The starting design is a 75-residue minibinder modelled against an ester cyclase from Actinomycetes.

Starting design: SEADEQALAIIRSALSAEFAKNPDAEYRANGERGLPNVIPELRRALKANEGKGDKIEKDLEFEHKGIIYTYTIRL

Target sequence: MTSDERRERLRRVLDLMWNQGELDACEELCAPHCTFHDPSFEVDGVAGFQRQVGDLRTANPDLHMDIHDVLVDGDLCAVRFTMGGTSRAEFRGLPATGKTYVMTGMMCAKWADDRIVEMWVNYDMLGALQQLGIISEMAPRETAG

Predicted starting complex, target first:
Amino acid sequence: MTSDERRERLRRVLDLMWNQGELDACEELCAPHCTFHDPSFEVDGVAGFQRQVGDLRTANPDLHMDIHDVLVDGDLCAVRFTMGGTSRAEFRGLPATGKTYVMTGMMCAKWADDRIVEMWVNYDMLGALQQLGIISEMAPRETAG
Amino acid sequence: SEADEQALAIIRSALSAEFAKNPDAEYRANGERGLPNVIPELRRALKANEGKGDKIEKDLEFEHKGIIYTYTIRL
Repeated sequence: MTSDERRERLRRVLDLMWNQGELDACEELCAPHCTFHDPSFEVDGVAGFQRQVGDLRTANPDLHMDIHDVLVDGDLCAVRFTMGGTSRAEFRGLPATGKTYVMTGMMCAKWADDRIVEMWVNYDMLGALQQLGIISEMAPRETAG
Repeated sequence: SEADEQALAIIRSALSAEFAKNPDAEYRANGERGLPNVIPELRRALKANEGKGDKIEKDLEFEHKGIIYTYTIRL
């Protein structure tokens, strides 16, 4: 599989899943035993990833991922993205706030043949939670002299 | 509940990453309102509010160079 084919598949499947809710498209990208590393959520395999995307889309009906850069070098790839939405329902215990957010993130993944077998993601969760009003901006307070 | 624990894990993860950016800063993890103490307090407050639907609010504090900084957590 060429680097261009891997890059094109990454862009297409991520768009299908996140922006169109076509969760079965995950199987075109990820191997059945693919593992996922997320700093904030437990994502158990492909089914767990599909559930995560679907649940977030349900809580954020206007969810949209902008895919900016997709880089492929051999079996390793990276994606730079921005995700935005409006909190309309509770998600993973976080209350609905009705507020909009824009969250930057990056993903790295490892290919084996024509499928991804391992994925790492990181994103500015604190920034998103602050925009949602769940965590305040940092505020200074003077100590007693 | 499972939803409460998920929310606490998300909050801990988001704030832990922020504190890791300044490993040499004098973050007051051992203070009464530091992260290790606030998470158990949030858990207790969420359990006490179970079935009531009220909003929970707690302050997280840390000190750097004589200034106390606050994050307010709202659930």

The binder's first helix sets Ile10 against target Ser40, Phe41, Leu94 and Met125, with binder Ala7, Ala14 and Leu15 extending the contact. Its second strand forms backbone hydrogen bonds along target Ile134 to Arg141. Every structure here is computed, and every effect on binding comes from calculation rather than experiment.

Problem 1. The first candidate changes binder Ser16 to Ala, at a first-helix position with no lasting target contact. How does it compare with the start?

Solution. Predicted affinity is essentially unchanged. Alanine makes no lasting contact either, so the hydroxyl appears dispensable. The starting design remains the running best.

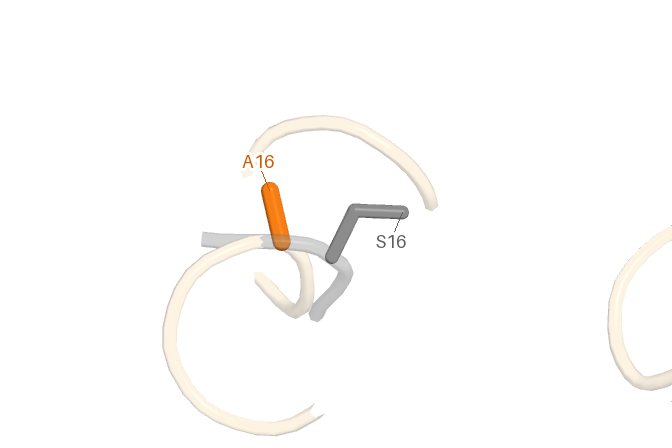
Ser16 to Ala, with no target residue near enough to draw; close-ups show the old side chain in gray, the new in orange and target residues in blue. The close-ups each come from a single predicted structure, whose polar contacts are dashed; the text goes by what most predictions agree on, which may be fewer bonds.

Problem 2. Binder Ala7 rests against target Gly93 and shares a backbone hydrogen bond with target Arg92. What follows from Ala7 to Trp?

Solution. The candidate underperforms in silico and is dropped. Tryptophan reaches target Gly93, Leu94 and Ile134, but the Arg92 bond disappears, as does the bond from binder Thr70 to target Ala139. The large ring probably holds the backbones apart.

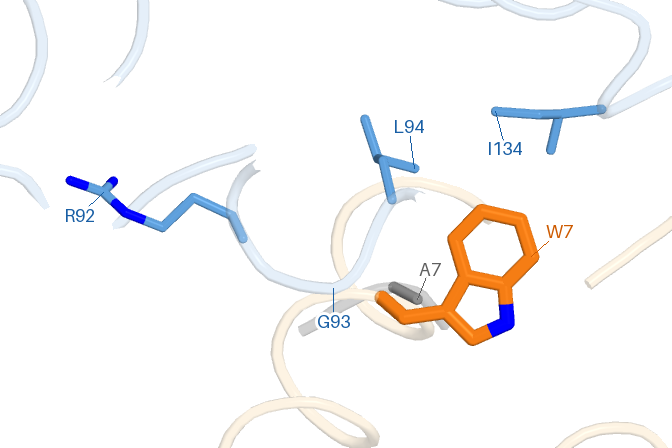
Ala7 to Trp beside target Arg92, Gly93, Leu94 and Ile134.

Problem 3. Binder Gln6 leans on target Arg92, while Arg74, in the binder's second strand, bonds backbone to backbone with target Ile134. What do Gln6 to Ser and Arg74 to Phe do together?

Solution. Predicted affinity holds level, and neither edit is kept. Serine still meets Arg92, and phenylalanine retains the backbone bond while adding packing against Ile134. That bond needs no particular side chain, which may explain the tolerance.

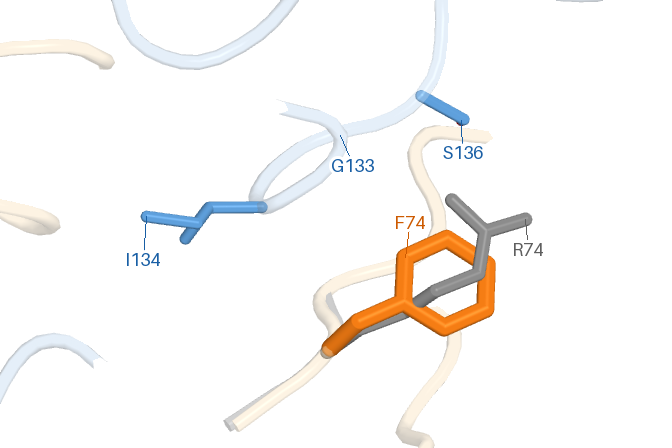
Arg74 to Phe beside target Gly133, Ile134 and Ser136.

Problem 4. In the binder's first helix, Ala3 grazes target Glu90, Arg92 and Gly93, and Leu15 lies against target Ile135. How does Ala3 to Ile with Leu15 to Arg fare?

Solution. Predicted affinity falls sharply, and the pair is discarded. The binder cannot be placed reliably, so there are no new contacts to read. A charge facing nonpolar Ile135 is a plausible cause, though added bulk at position 3 could contribute.

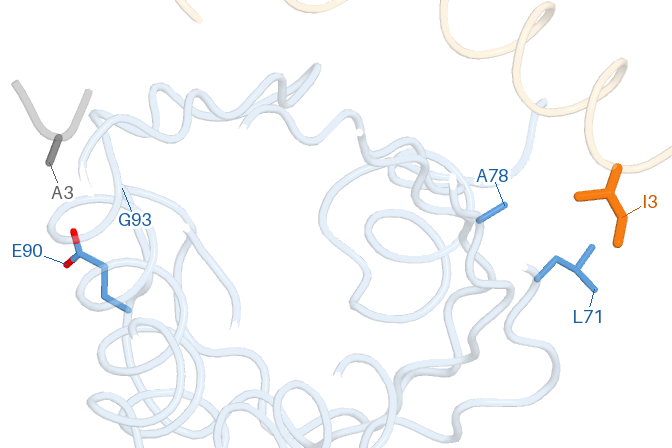
Ala3 to Ile, overlaid on the earlier design's pose, with target Leu71, Ala78, Glu90 and Gly93.

Problem 5. Binder Ala7 and Arg74 bond to the backbones of target Arg92 and Ile134, respectively. What happens with Ala7 to Leu and Arg74 to Asn?

Solution. This candidate underperforms the running best in silico. Asparagine keeps the Ile134 bond, whereas leucine touches target Gly93 and Leu94 but loses the Arg92 bond. Tryptophan lost it too, suggesting that position 7 has little room, although this pair does not isolate the cause.

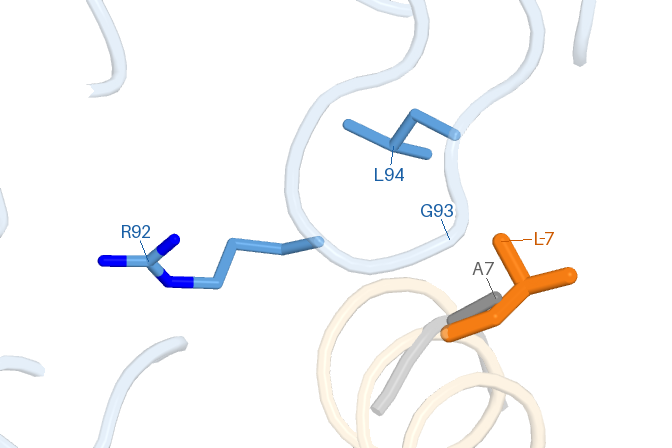
Ala7 to Leu beside target Arg92, Gly93 and Leu94.

Problem 6. Neither Asn30, in the binder's second helix, nor Asp54, in one of its loops, stays in touch with the target. What is the effect of Asn30 to Gly with Asp54 to Glu?

Solution. Predicted affinity rises, and both edits enter the running best. Neither new residue engages the target. Elsewhere, binder Tyr69 and Thr70 gain packing against target Ala139 and Arg141, respectively, while some contacts with target Ile135 and Thr143 lapse. This exchange does not clearly explain the gain.

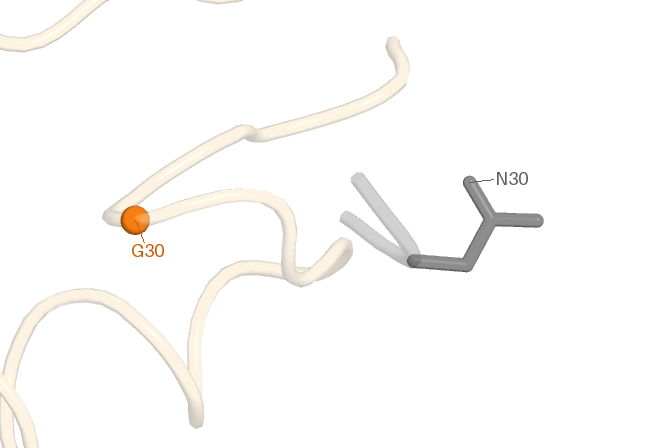
Asn30 to Gly, with the old binder overlaid on the new pose and no target residue near enough to draw.

Problem 7. Glu2 and Gly31, in the binder's first and second helices, also lack steady target partners. What comes of Glu2 to Leu with Gly31 to Ala?

Solution. The candidate outperforms the running best in silico by a wide margin and replaces it. Both positions stay off the interface, but binder Leu15 regains target Ile135, and binder Glu63 and Gly66 engage target Thr143. Some contacts with target Ser40 and Met138 are lost. Alanine favors helices more than glycine does and may steady the fold, though the leucine could also matter.

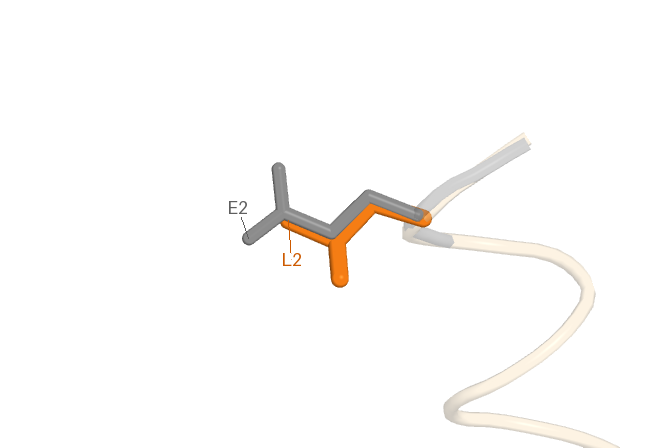
Glu2 to Leu, with no target residue within drawing range.

Problem 8. Binder Ala31 and Glu54 have no regular contact with the target. What if both revert, through Ala31 to Gly and Glu54 to Asp?

Solution. Predicted affinity falls steeply, so Ala31 and Glu54 stay. The restored residues remain off the interface, yet binder Ile11 loses target Ile135, and binder Glu63 and Gly66 lose contacts with target Thr143. At least one of the two positions seems to matter indirectly, perhaps through the fold.

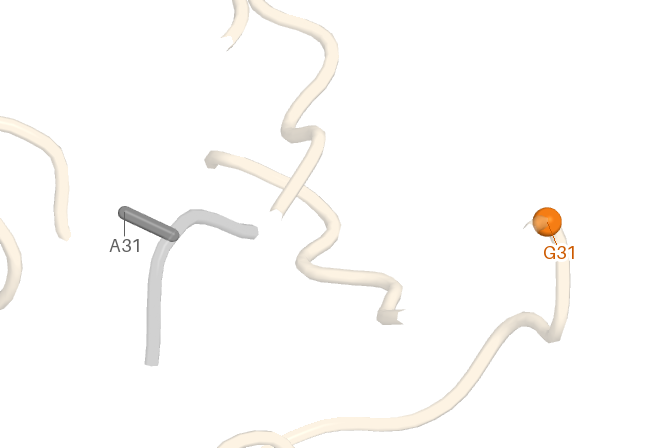
Ala31 to Gly, with the old binder overlaid on the new pose and no target residue close enough to show.

Problem 9. Binder Ile10 nestles among target Phe41, Leu94 and Met125, and binder Arg74 holds the backbone of target Ile134. How do Ile10 to Met and Arg74 to Tyr perform?

Solution. The pair underperforms heavily in silico and is set aside. Methionine adds target Phe91 and Arg92 to its neighbors, and tyrosine keeps the backbone bond while covering target Gly133 and Ile134. However, binder Glu18 loses target Leu126, and contacts with target Thr143 drop away. Accommodating either new side chain may cost fit elsewhere.

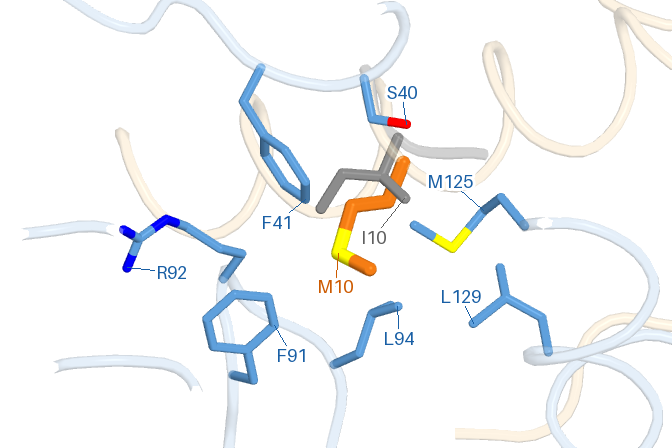
Ile10 to Met among target residues including Phe41, Phe91, Arg92, Leu94 and Met125.

Problem 10. Binder Gln6 touches target Arg92, and binder Ala14 sits against target Met125 and Leu126. What results from Gln6 to Glu with Ala14 to Tyr?

Solution. A large fall in predicted affinity rules this candidate out. Glutamate only brushes Arg92, while tyrosine meets Met125 and hydrogen bonds to target Ser40. The binder shifts, losing the bonds from its Ala7 and Ser13 to target Arg92 and Pro39. The ring may wedge the helix out of place, though the glutamate's share is unknown.

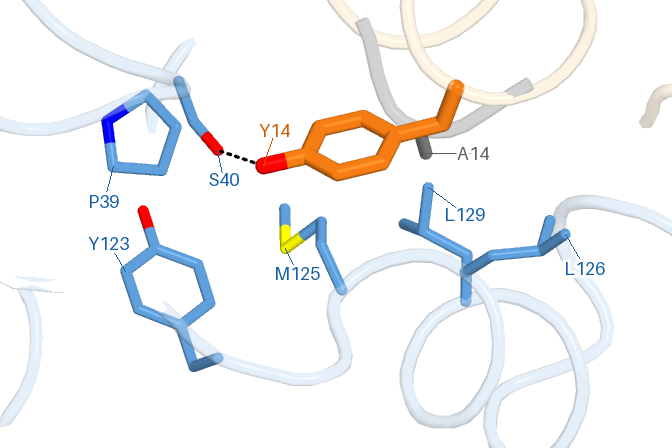
Ala14 to Tyr near target residues including Pro39, Ser40, Met125 and Leu126.

Problem 11. Binder Ala3 only skims target Glu90, Arg92 and Gly93. What does Ala3 to Ser do alone?

Solution. Predicted affinity falls, so alanine stays. Serine skims the same residues, leaving the result unexplained by contacts. Its weaker preference for helices is one possible reason.

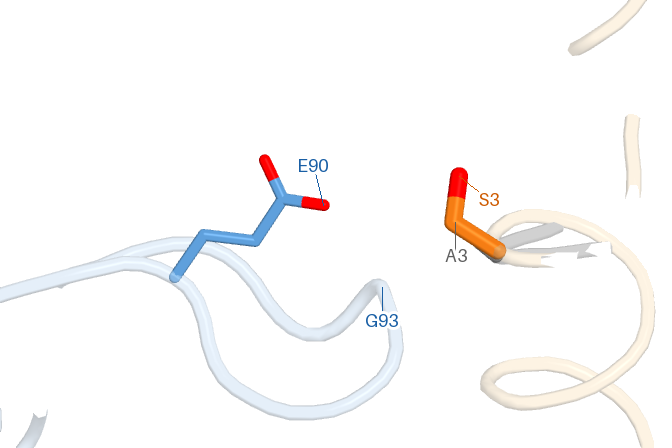
Ala3 to Ser near target Glu90 and Gly93.

Problem 12. With binder Gln6 against target Arg92 and binder Leu15 against target Ile135, what follows from Gln6 to Asn and Leu15 to Lys?

Solution. The candidate greatly underperforms in silico and is not kept. No dependable placement emerges, as with the candidate carrying arginine at position 15. Both put a positive charge at a hydrophobic contact, which casts suspicion on that change, although neither tests it alone.

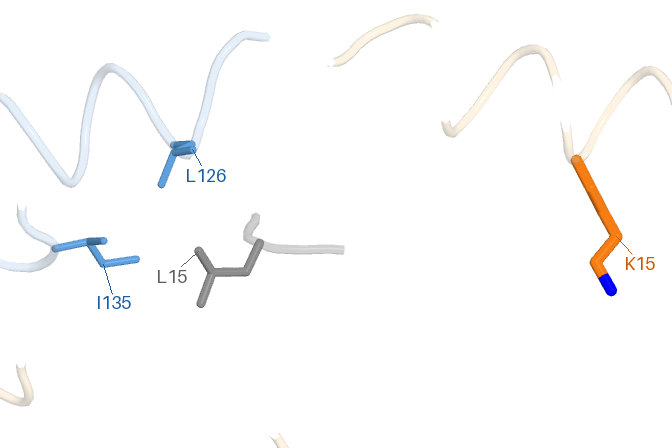
Leu15 to Lys, overlaid on the earlier design's pose, with target Leu126 and Ile135.

Problem 13. Leu75 ends the binder's second strand and lightly touches target Leu94, Pro95 and Ile134. How does Leu75 to His compare?

Solution. Predicted affinity falls a long way, and leucine is retained. Histidine bonds to the backbone of target Thr97 and rests against that residue and target Lys99. The pose moves, separating binder Ile10 from target Met125 and binder Tyr69 from target Met138. The polar ring may favor a different seating at the expense of hydrophobic packing.

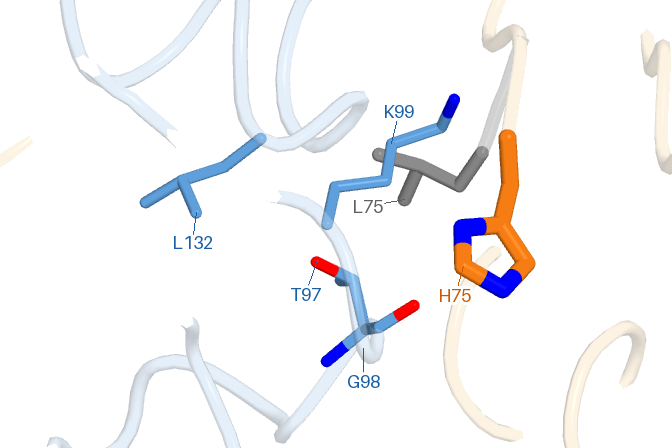
Leu75 to His, with the old binder overlaid on the new pose, near target Thr97, Gly98, Lys99 and Leu132.

Problem 14. Pro36 lies in the binder's second helix, without a persistent target contact. What does Pro36 to Arg bring?

Solution. It outperforms the running best in silico and is carried forward. Arginine finds no steady target partner, but binder Leu15 now also reaches target Leu126. Proline cannot donate a helical backbone hydrogen bond, so replacing it may help the helices settle.

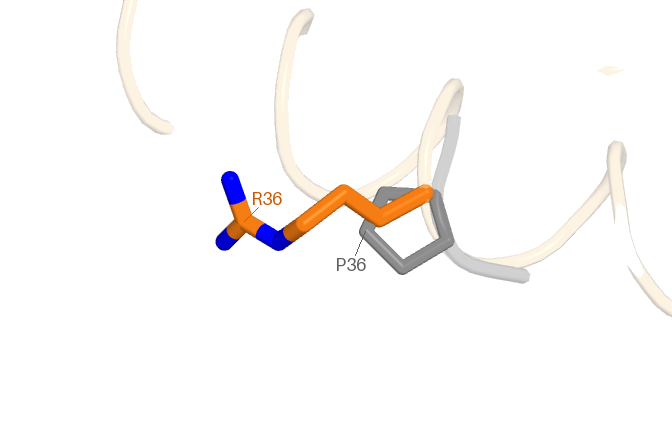
Pro36 to Arg, with no target residue near enough to appear.

Problem 15. Binder Ala3 sits at the fringe of target Glu90, Arg92 and Gly93, and Ile67, in the binder's second strand, rests on target Pro140. What do Ala3 to Arg and Ile67 to Val do?

Solution. The candidate roughly ties in silico, leaving the running best in place. Arginine forms a salt bridge with Glu90, and valine keeps the Pro140 contact. A bridge at the rim may gain little over contact with water, or the edits may offset each other.

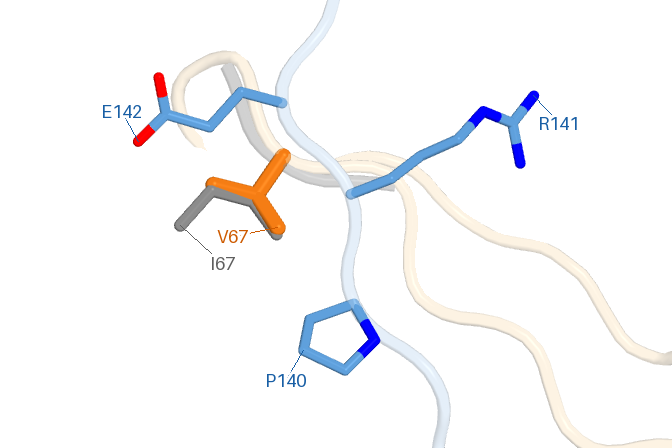
Ile67 to Val beside target Pro140, Arg141 and Glu142.

Problem 16. Binder Ile67 meets target Pro140, and binder Arg74 pairs with the backbone of target Ile134. What happens with Ile67 to Phe and Arg74 to Leu?

Solution. Predicted affinity scarcely moves, and neither edit is adopted. Phenylalanine spreads across target Pro140, Arg141 and Glu142, while leucine preserves the backbone bond. At these positions, strand pairing probably matters more than extra side-chain contact.

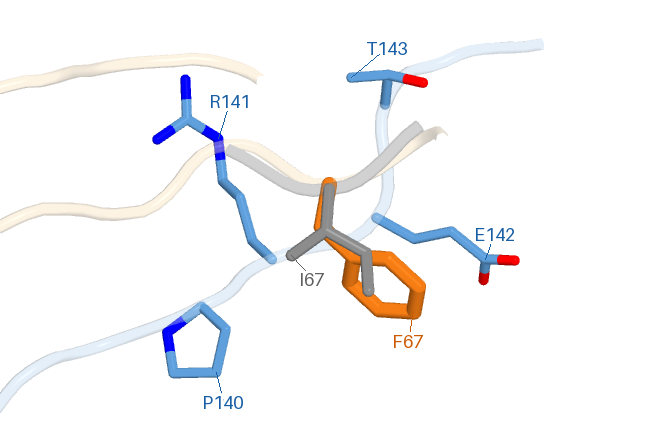
Ile67 to Phe beside target Pro140, Arg141, Glu142 and Thr143.

The overall best is candidate 14, which carries Glu2 to Leu, Asn30 to Gly, Gly31 to Ala, Pro36 to Arg and Asp54 to Glu. It far outperforms the start in silico, and its interface is predicted with confidence.

Final design: SLADEQALAIIRSALSAEFAKNPDAEYRAGAERGLRNVIPELRRALKANEGKGEKIEKDLEFEHKGIIYTYTIRL

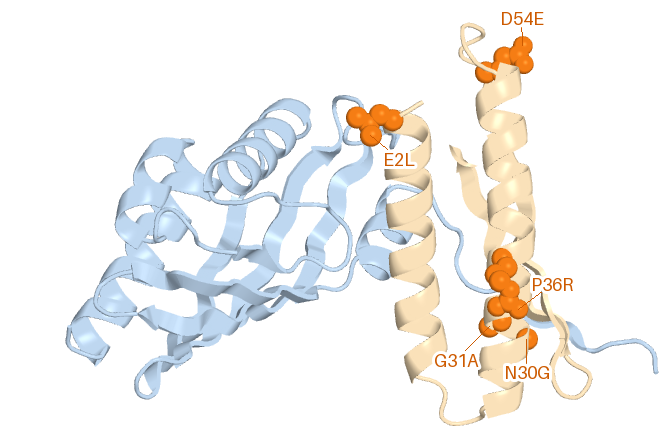
The final complex, with the target in pale blue, the binder in pale orange and side chains that differ from the start as orange spheres.

Against this target, the predictions favor a closely fitting helix with a nonpolar face. That means small residues at binder positions 7 and 14, isoleucine at 10 against target Phe41, Leu94 and Met125, and leucine at 15 against target Leu126 and Ile135. They also favor a strand whose backbone at binder positions 68, 70, 72 and 74 pairs with target Arg141, Ala139, Ser136 and Ile134, with binder Tyr69 and Tyr71 covering target Met138. Binder positions 67 and 74 accept some variety.

The predictions argue against bulk at binder positions 7 and 14, positive charge at 15, serine at 3 and histidine at 75, though the evidence at 14 and 15 comes only from paired edits. Every predicted gain comes from positions without steady target contact, so the favored binder keeps its interface side chains and refines the scaffold that holds them.